Researcher: A cysteine on a strand offers its backbone to the binder at this site on UPF0102 protein HUU30_16570, from Pseudomonadota.

The target is: MDTKGWRTPDERRGAPAARRPATKPVGDAAEQRALAHLQRQGLELLERNYRLAGGPRVRGAEIDLILREPDGTLVFVEVRARHDRRAGGAAASVTAAKQRRIVRAAQHYLMRWPRLPPCRFDVVAIDGDHLQWLRAAFDAA

The starting 76-residue minibinder is: SKEAWMQVFKALIGAAENFIKEIKAAGMTDEGKKIVKNLEKEMAELKKLVEQFGADDPQTIEEIQEYAALLVKFKQ

The two are predicted to dock like this:
Amino acid sequence: MDTKGWRTPDERRGAPAARRPATKPVGDAAEQRALAHLQRQGLELLERNYRLAGGPRVRGAEIDLILREPDGTLVFVEVRARHDRRAGGAAASVTAAKQRRIVRAAQHYLMRWPRLPPCRFDVVAIDGDHLQWLRAAFDAA
Amino acid sequence: SKEAWMQVFKALIGAAENFIKEIKAAGMTDEGKKIVKNLEKEMAELKKLVEQFGADDPQTIEEIQEYAALLVKFKQ
Repeated sequence: MDTKGWRTPDERRGAPAARRPATKPVGDAAEQRALAHLQRQGLELLERNYRLAGGPRVRGAEIDLILREPDGTLVFVEVRARHDRRAGGAAASVTAAKQRRIVRAAQHYLMRWPRLPPCRFDVVAIDGDHLQWLRAAFDAA
Repeated sequence: SKEAWMQVFKALIGAAENFIKEIKAAGMTDEGKKIVKNLEKEMAELKKLVEQFGADDPQTIEEIQEYAALLVKFKQ
């Protein structure tokens, strides 16, 4: 019982492949830095640029990175470049509207799991060479 | 953790509320009315459990899982 097949992403019920190949758009350097940092901290990448398609009256939503902690907690990550913000603390925050879209996408992602894992919403803020990982930056509510 | 389980509970409730809105917007058939009634009743009970025992209580977690399964069943 030590073959990799028995402990594949299917066993953990990670995200099924999207209808189209999960190809990364021409990349955001900040997103790459965030991913590298989080992986070095022990998180496992499950999906990048997860998209929930919109409907006639509903905007689509997306999540930059979806990772998993060793204890099984799913971590939904928004990557922000703080360097481009106005002065003041609000520039570091994800807007309420963006938070709601991320939460909606997470809701759909979670329902694909046969048993719900615990979860968290994080922000990685990158300001020039400085990276700040804001754990539990906002709530699903 | 306690906070992490509260997040999944909140996400589940949000998903259920969105589904209920979709059923109501599509025009309530007799079957749709039964689905909404069931989901709303079980949601109220689950909320009481989370308020009383916390989302990370092992018995409450099992109720969270059962409600998620119910929601998936009705969405099929």

Modeller: Every structure and binding effect here is computed, not measured. Binder helix 1 crosses that cysteine, C119, while helix 3 meets the target loop carrying R115 and L116. Residues numbered 100 or higher are the target's; lower ones are the binder's unless specified. Each step modifies the template, the best design so far.

Researcher: Take A11I with Q65K. A11 grazes Q107, L110 and A140; Q65 rests against R115 and L116, hydrogen-bonding to the latter's backbone. True or false: this variant binds less tightly than the template.

Modeller: True, far less tightly in the prediction, with no reliable pose. Lysine may be repelled by R115, but the two replacements aren't separated.

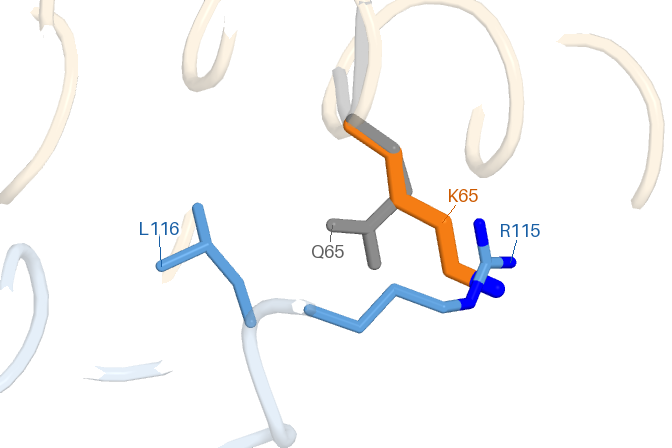
Q65K overlaid on the template's pose, with the old side chain gray, the new one orange, and target residues R115 and L116 blue. Each close-up shows one of several predicted models, with close polar atoms joined by dashes; the text counts only contacts that most of the models share.

Researcher: A4 touches P118 and shares a backbone hydrogen bond with C119. K10 forms a salt bridge with D139 and touches A140 and A141. Does A4M with K10Y weaken or strengthen binding?

Modeller: It greatly weakens predicted binding, leaving the placement uncertain. Methionine may crowd the close backbone approach, and tyrosine cannot keep the salt bridge.

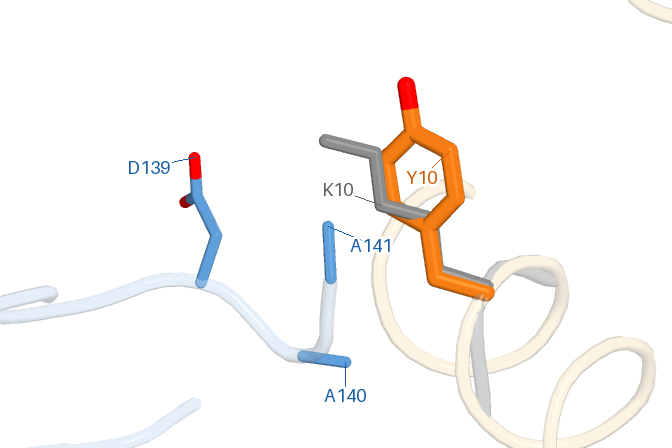
K10Y overlaid on the template's pose, beside target D139, A140 and A141.

Researcher: Q7 contacts C119 and D139 and hydrogen-bonds to the A140 backbone; A15 touches Q107. I can only afford improvements. Does Q7W with A15Q qualify?

Modeller: It doesn't; computed binding falls steeply, and no dependable complex emerges. Either larger side chain might keep helix 1 from seating.

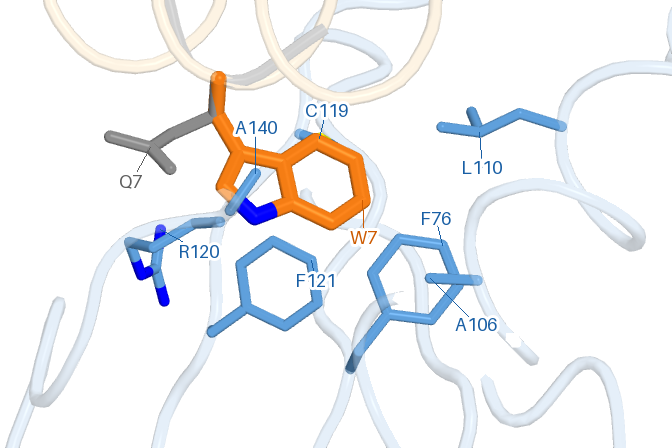
Q7W overlaid on the template's pose, among target L110, C119, F121 and A140.

Researcher: Is binding enhanced by Q7R with A11E, replacing that hydrogen-bonding glutamine and the alanine near L110?

Modeller: No, it is predicted to be greatly diminished, without a trustworthy pose. Burying charges against this largely nonpolar patch is probably costly.

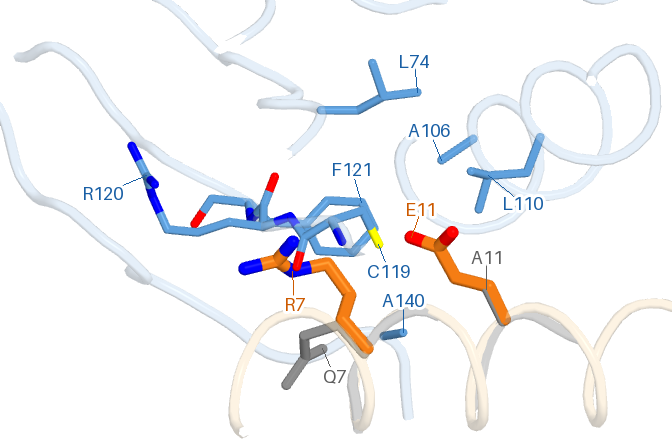
Q7R and A11E overlaid on the template's pose, near target L110, C119 and F121.

Researcher: With Q7M alone, at the contact with C119, D139 and A140, does binding go down?

Modeller: Yes, modelled binding goes far down, and the pose is unresolved. Methionine is similar in size but lacks the amide, suggesting that glutamine's hydrogen bond matters.

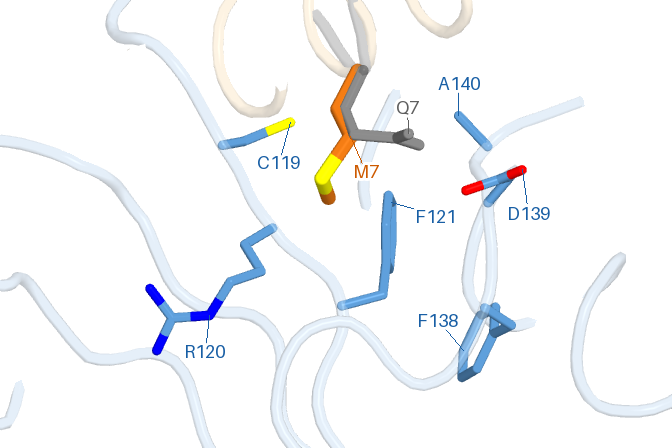
Q7M overlaid on the template's pose, beside target C119, D139 and A140.

Researcher: Does A4L, replacing the alanine against P118 and C119, make this a weaker binder?

Modeller: Yes, a much weaker one by prediction, with no convincing placement. Where two backbones come close enough to hydrogen-bond, leucine probably has too little room.

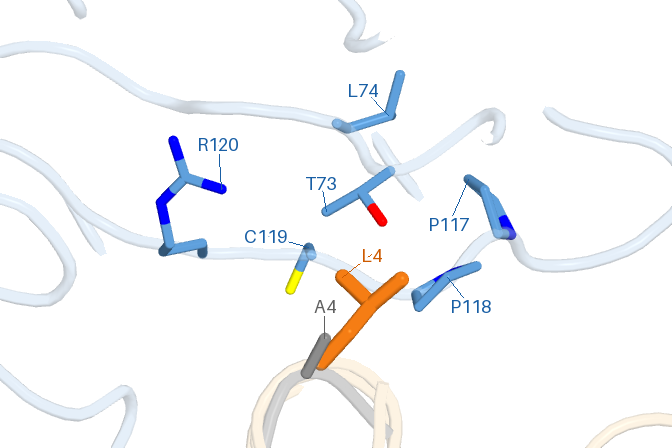
A4L overlaid on the template's pose, near target T73, P118 and C119.

Researcher: Consider G14Y with F74Y. G14 only brushes Q107, and F74, on helix 3, has no persistent target contact. True or false: the variant binds less tightly.

Modeller: False; it is predicted to bind more tightly, and both replacements enter the template. Y14 reaches V103, while Y74 stays off the interface. W5 gains L116, and V8 trades L110 for C119. The ring covering nonpolar V103 is a plausible cause, though neither replacement is isolated.

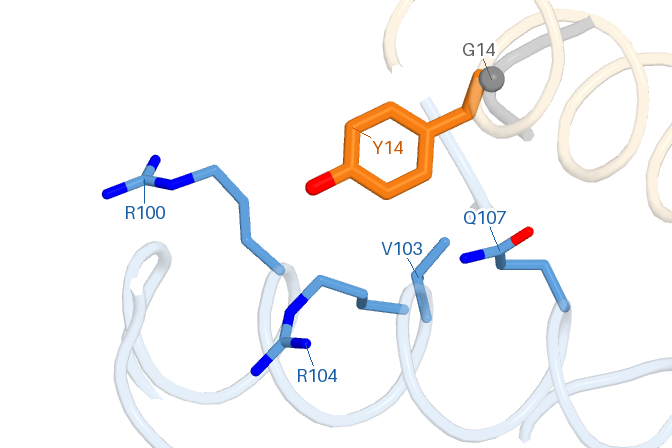
G14Y beside target R100, V103, R104 and Q107.

Researcher: A11 lightly meets Q107, L110 and A140, and I61 on helix 3 skims R115. Does A11G with I61E weaken or strengthen binding?

Modeller: It sharply weakens computed binding, and no pose is credible. Such faint contacts explain little; glycine may destabilize helix 1, or glutamate may disturb the binder's own packing.

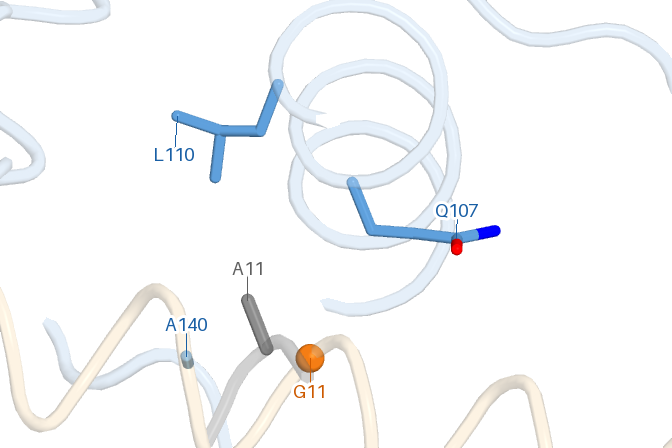
A11G overlaid on the template's pose, near target Q107, L110 and A140.

Researcher: A68 on helix 3 lies against L116. If my budget covers only improvements, does A68H qualify?

Modeller: It qualifies; predicted binding rises greatly, and H68 joins the template. It keeps L116, adds M111 and hydrogen-bonds to the W113 backbone, while L71 and K75 also reach M111. Histidine seems to suit this loop because its ring can both cover nonpolar side chains and satisfy an exposed backbone group.

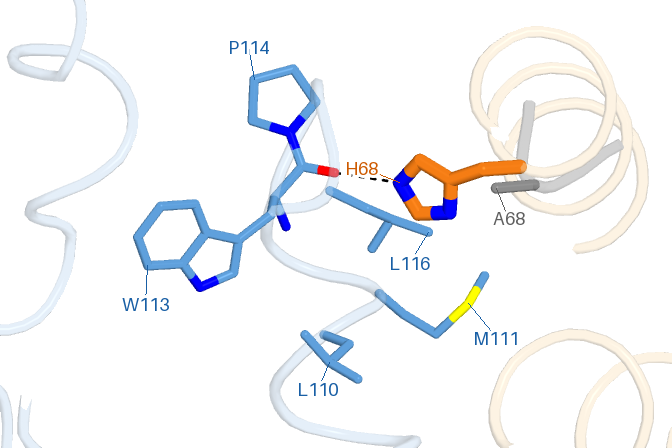
A68H among target M111, W113, P114 and L116.

Researcher: Q65 and H68 hydrogen-bond to the backbone at L116 and W113, respectively. Is binding enhanced by Q65L with H68I?

Modeller: No, it is heavily diminished in the model, with no settled pose. Neither new side chain can hydrogen-bond, which probably loosens helix 3 from the loop.

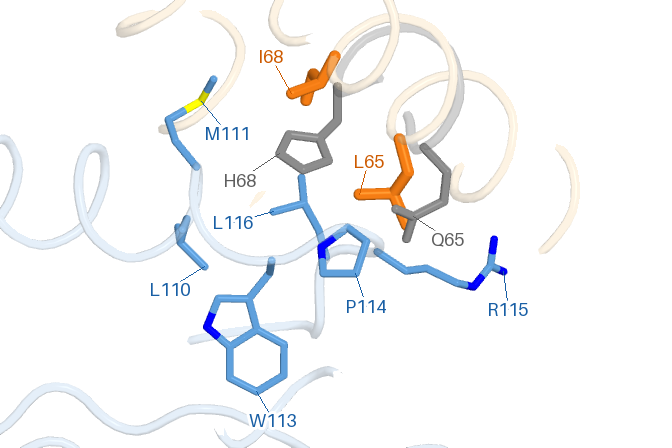
H68I and Q65L overlaid on the template's pose, beside target M111, W113, R115 and L116.

Researcher: W5 covers L116, P117 and P118, while H68 holds M111, W113 and L116. After W5L with H68M, does binding go down?

Modeller: Yes, expected binding drops a long way, and the arrangement is uncertain. Losing tryptophan's broad face, histidine's hydrogen bond, or both could explain it.

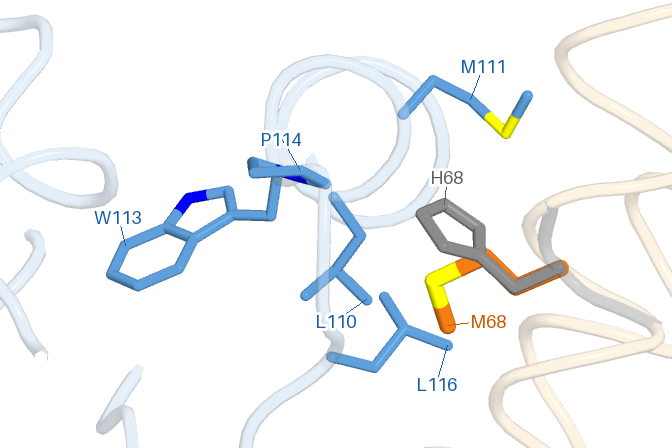
H68M overlaid on the template's pose, near target M111, W113 and L116.

Researcher: K10 now touches only A141, and Q65 still holds R115 and L116. Does K10L with Q65I make a weaker binder?

Modeller: Yes, far weaker as modelled, with no reliable contacts to inspect. Isoleucine cannot reproduce glutamine's hydrogen bond, a possible cause, although K10L may contribute.

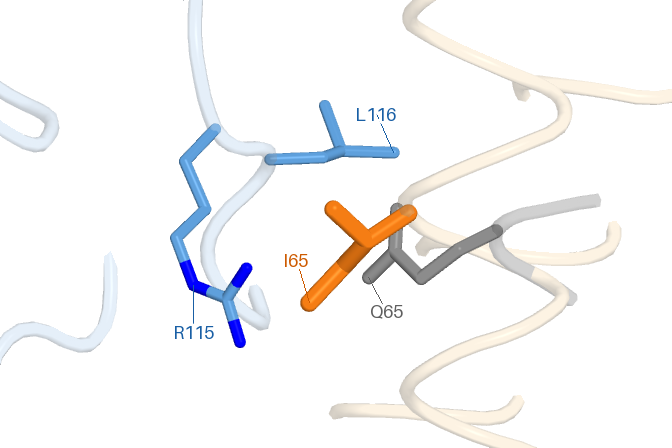
Q65I beside target R115 and L116.

Researcher: W5V with Q65D replaces the ring over L116 and both prolines, and the amide beside R115. True or false: this binds less tightly than the template.

Modeller: True, predicted binding is far weaker. V5 touches P118 and the target's W6 but loses L116 and P117, while L12 gains L116. D65 keeps a hydrogen bond to the L116 backbone and forms a salt bridge with R115, yet stops packing against L116. The charge pair apparently cannot repay the lost packing.

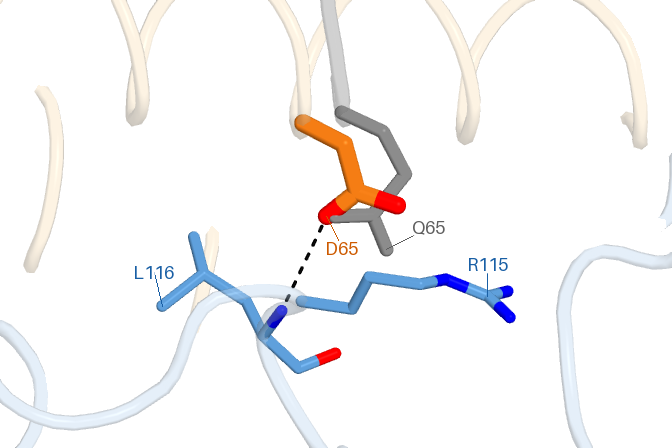
Q65D beside target R115 and L116.

Researcher: F53 on helix 2 makes no lasting target contact. Does F53Y weaken or strengthen binding?

Modeller: Neither; computed binding is about steady, and the template stays. Y53 also misses the target, so its hydroxyl presumably adds nothing to the interface.

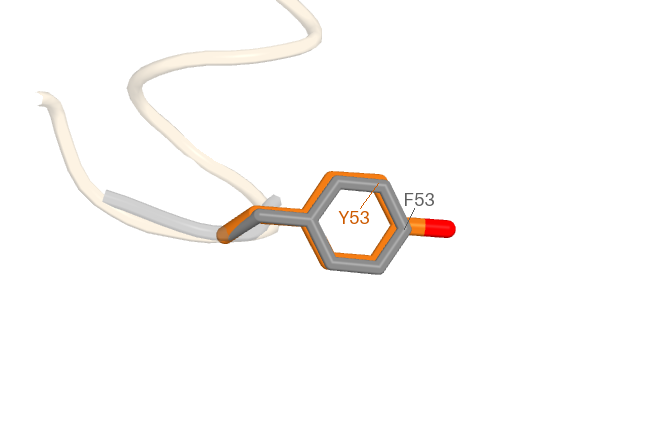
F53Y, with no target residue close enough to draw.

Researcher: Take W5V alone, removing the ring from L116, P117 and P118. Does it earn a place in a budget reserved for improvements?

Modeller: It doesn't; predicted binding goes down. V5 again touches P118 and the target's W6, and L12 gains L116. Valine probably covers the prolines too poorly. The loss is smaller than with Q65D included, suggesting that aspartate does harm of its own there.

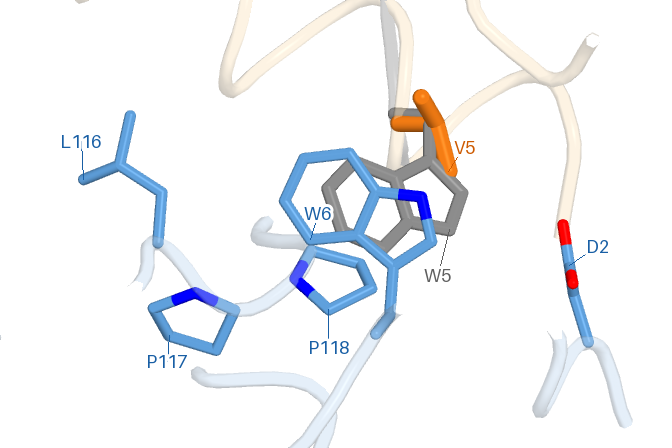
W5V near target W6, L116, P117 and P118.

Researcher: L71 and V72 on helix 3 both touch M111. Is binding enhanced by L71R with V72S?

Modeller: No, it is essentially unaltered in the prediction, so neither is kept. R71 retains M111, while S72 and K75 lose it. A15 moves from Q107 to M111, and A11 gains Q107. These contacts around M111 appear exchangeable.

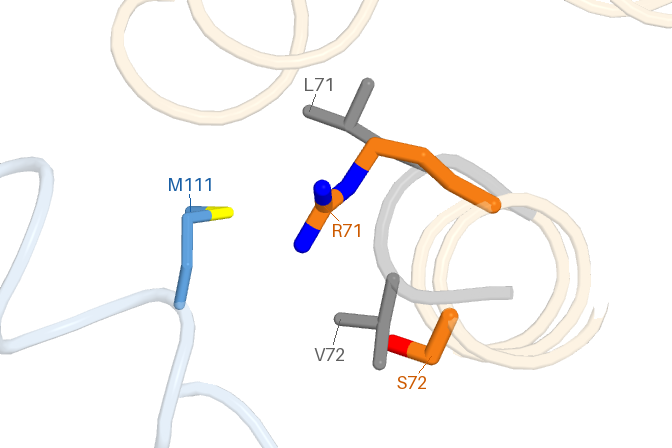
L71R and V72S beside target M111.

Researcher: On helix 1, V8 now rests on L116, and A11 grazes Q107, L110 and A140. Does binding go down after V8L with A11Q?

Modeller: Yes, modelled binding declines. L8 touches L110 and L116 through C119; Q11 meets Q107, L110, F121 and A140 and hydrogen-bonds to the V103 backbone. The added contacts don't explain the loss, though crowding or a partly buried amide might.

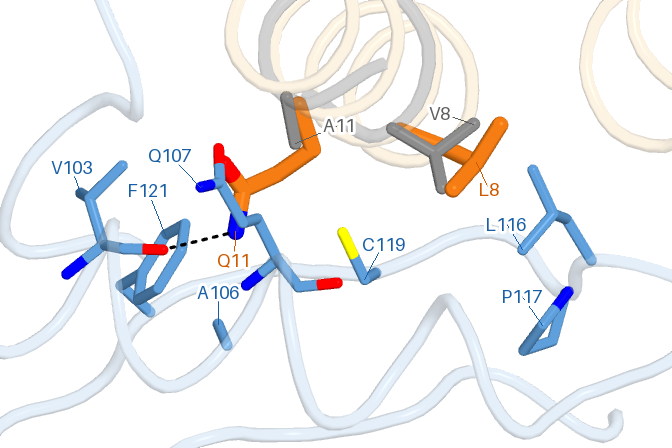
V8L and A11Q among target V103, Q107, L116, C119 and F121.

Researcher: A11 still has only those light contacts, and K75 on helix 3 touches M111. Does A11I with K75M make a weaker binder?

Modeller: No, a stronger one by prediction, and both enter the template. I11 nestles against Q107, L110, F121 and A140, and L12 gains L116. M75 has no stable target contact, and L71 and V72 lose M111. Isoleucine plausibly fills a nonpolar hollow, though K75M may contribute. This also casts suspicion on Q65K in the first step, albeit on a different template.

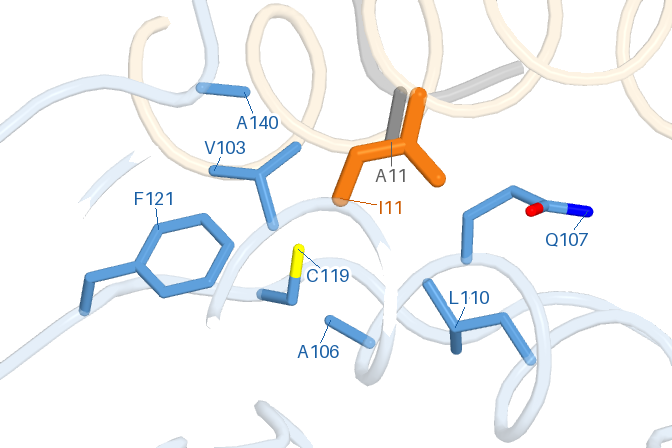
A11I among target Q107, L110, F121 and A140.

Researcher: Take I11L with Q65Y. I11 occupies that hollow, and Q65 contacts R115 and L116. True or false: the variant binds less tightly.

Modeller: True, much less tightly in the model. L11 keeps the same neighbours, whereas Y65 touches only R115, losing both the packing and the hydrogen bond at L116. That points toward Q65Y, although leucine's different shape may also matter.

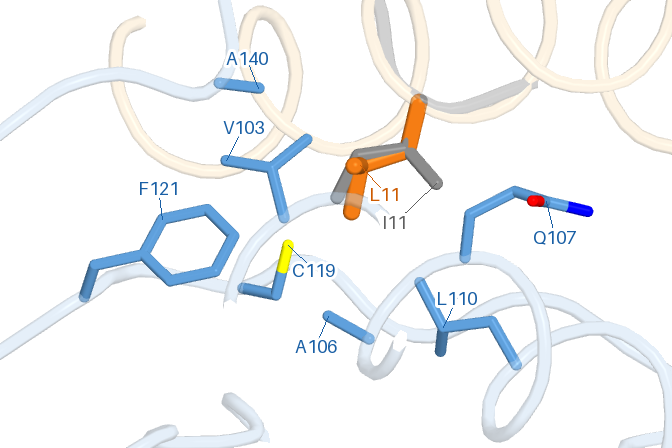
I11L among target Q107, L110, F121 and A140.

Researcher: Which design is best overall?

Modeller: The one carrying A11I, G14Y, A68H, F74Y and K75M. It is predicted to bind far better than the start, with a confidently modelled interface.

Its sequence is: SKEAWMQVFKILIYAAENFIKEIKAAGMTDEGKKIVKNLEKEMAELKKLVEQFGADDPQTIEEIQEYHALLVKYMQ

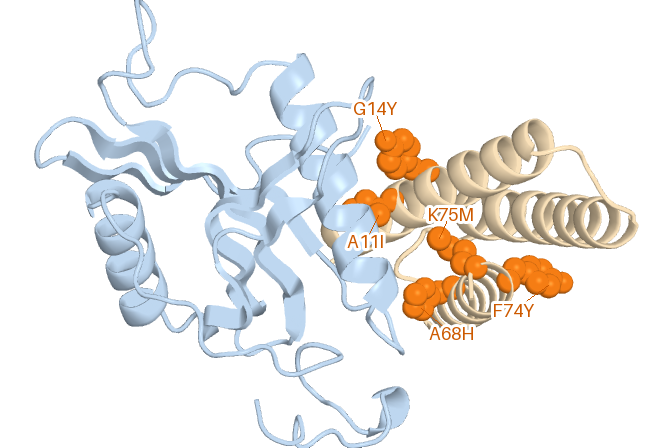
The whole final complex, with the target pale blue, the binder pale orange, and side chains that differ from the start as orange spheres.

Researcher: What does this target want from a binder?

Modeller: The predictions favor hydrogen bonds to its backbone, surrounded by fitted nonpolar packing. On helix 1, that means small A4 against C119, the Q7 amide reaching A140, and broad W5 over P117 and P118, with V8 and L12 against L116. They also favor I11 near L110 and F121, and Y14 on the target helix, where it ends up against Q107, although each arrives with a partner replacement. On helix 3, they favor Q65 and H68, bonded to the L116 and W113 backbones.

They disfavor bulk at position 4, a smaller side chain at 5, and replacing either glutamine, though position 65 changes only in pairs. Glycine, glutamate and glutamine at 11 also appear only in losing pairs. Positions 53, 71 and 72 look more tolerant, and neither extra contacts nor a new salt bridge ensures better predicted binding.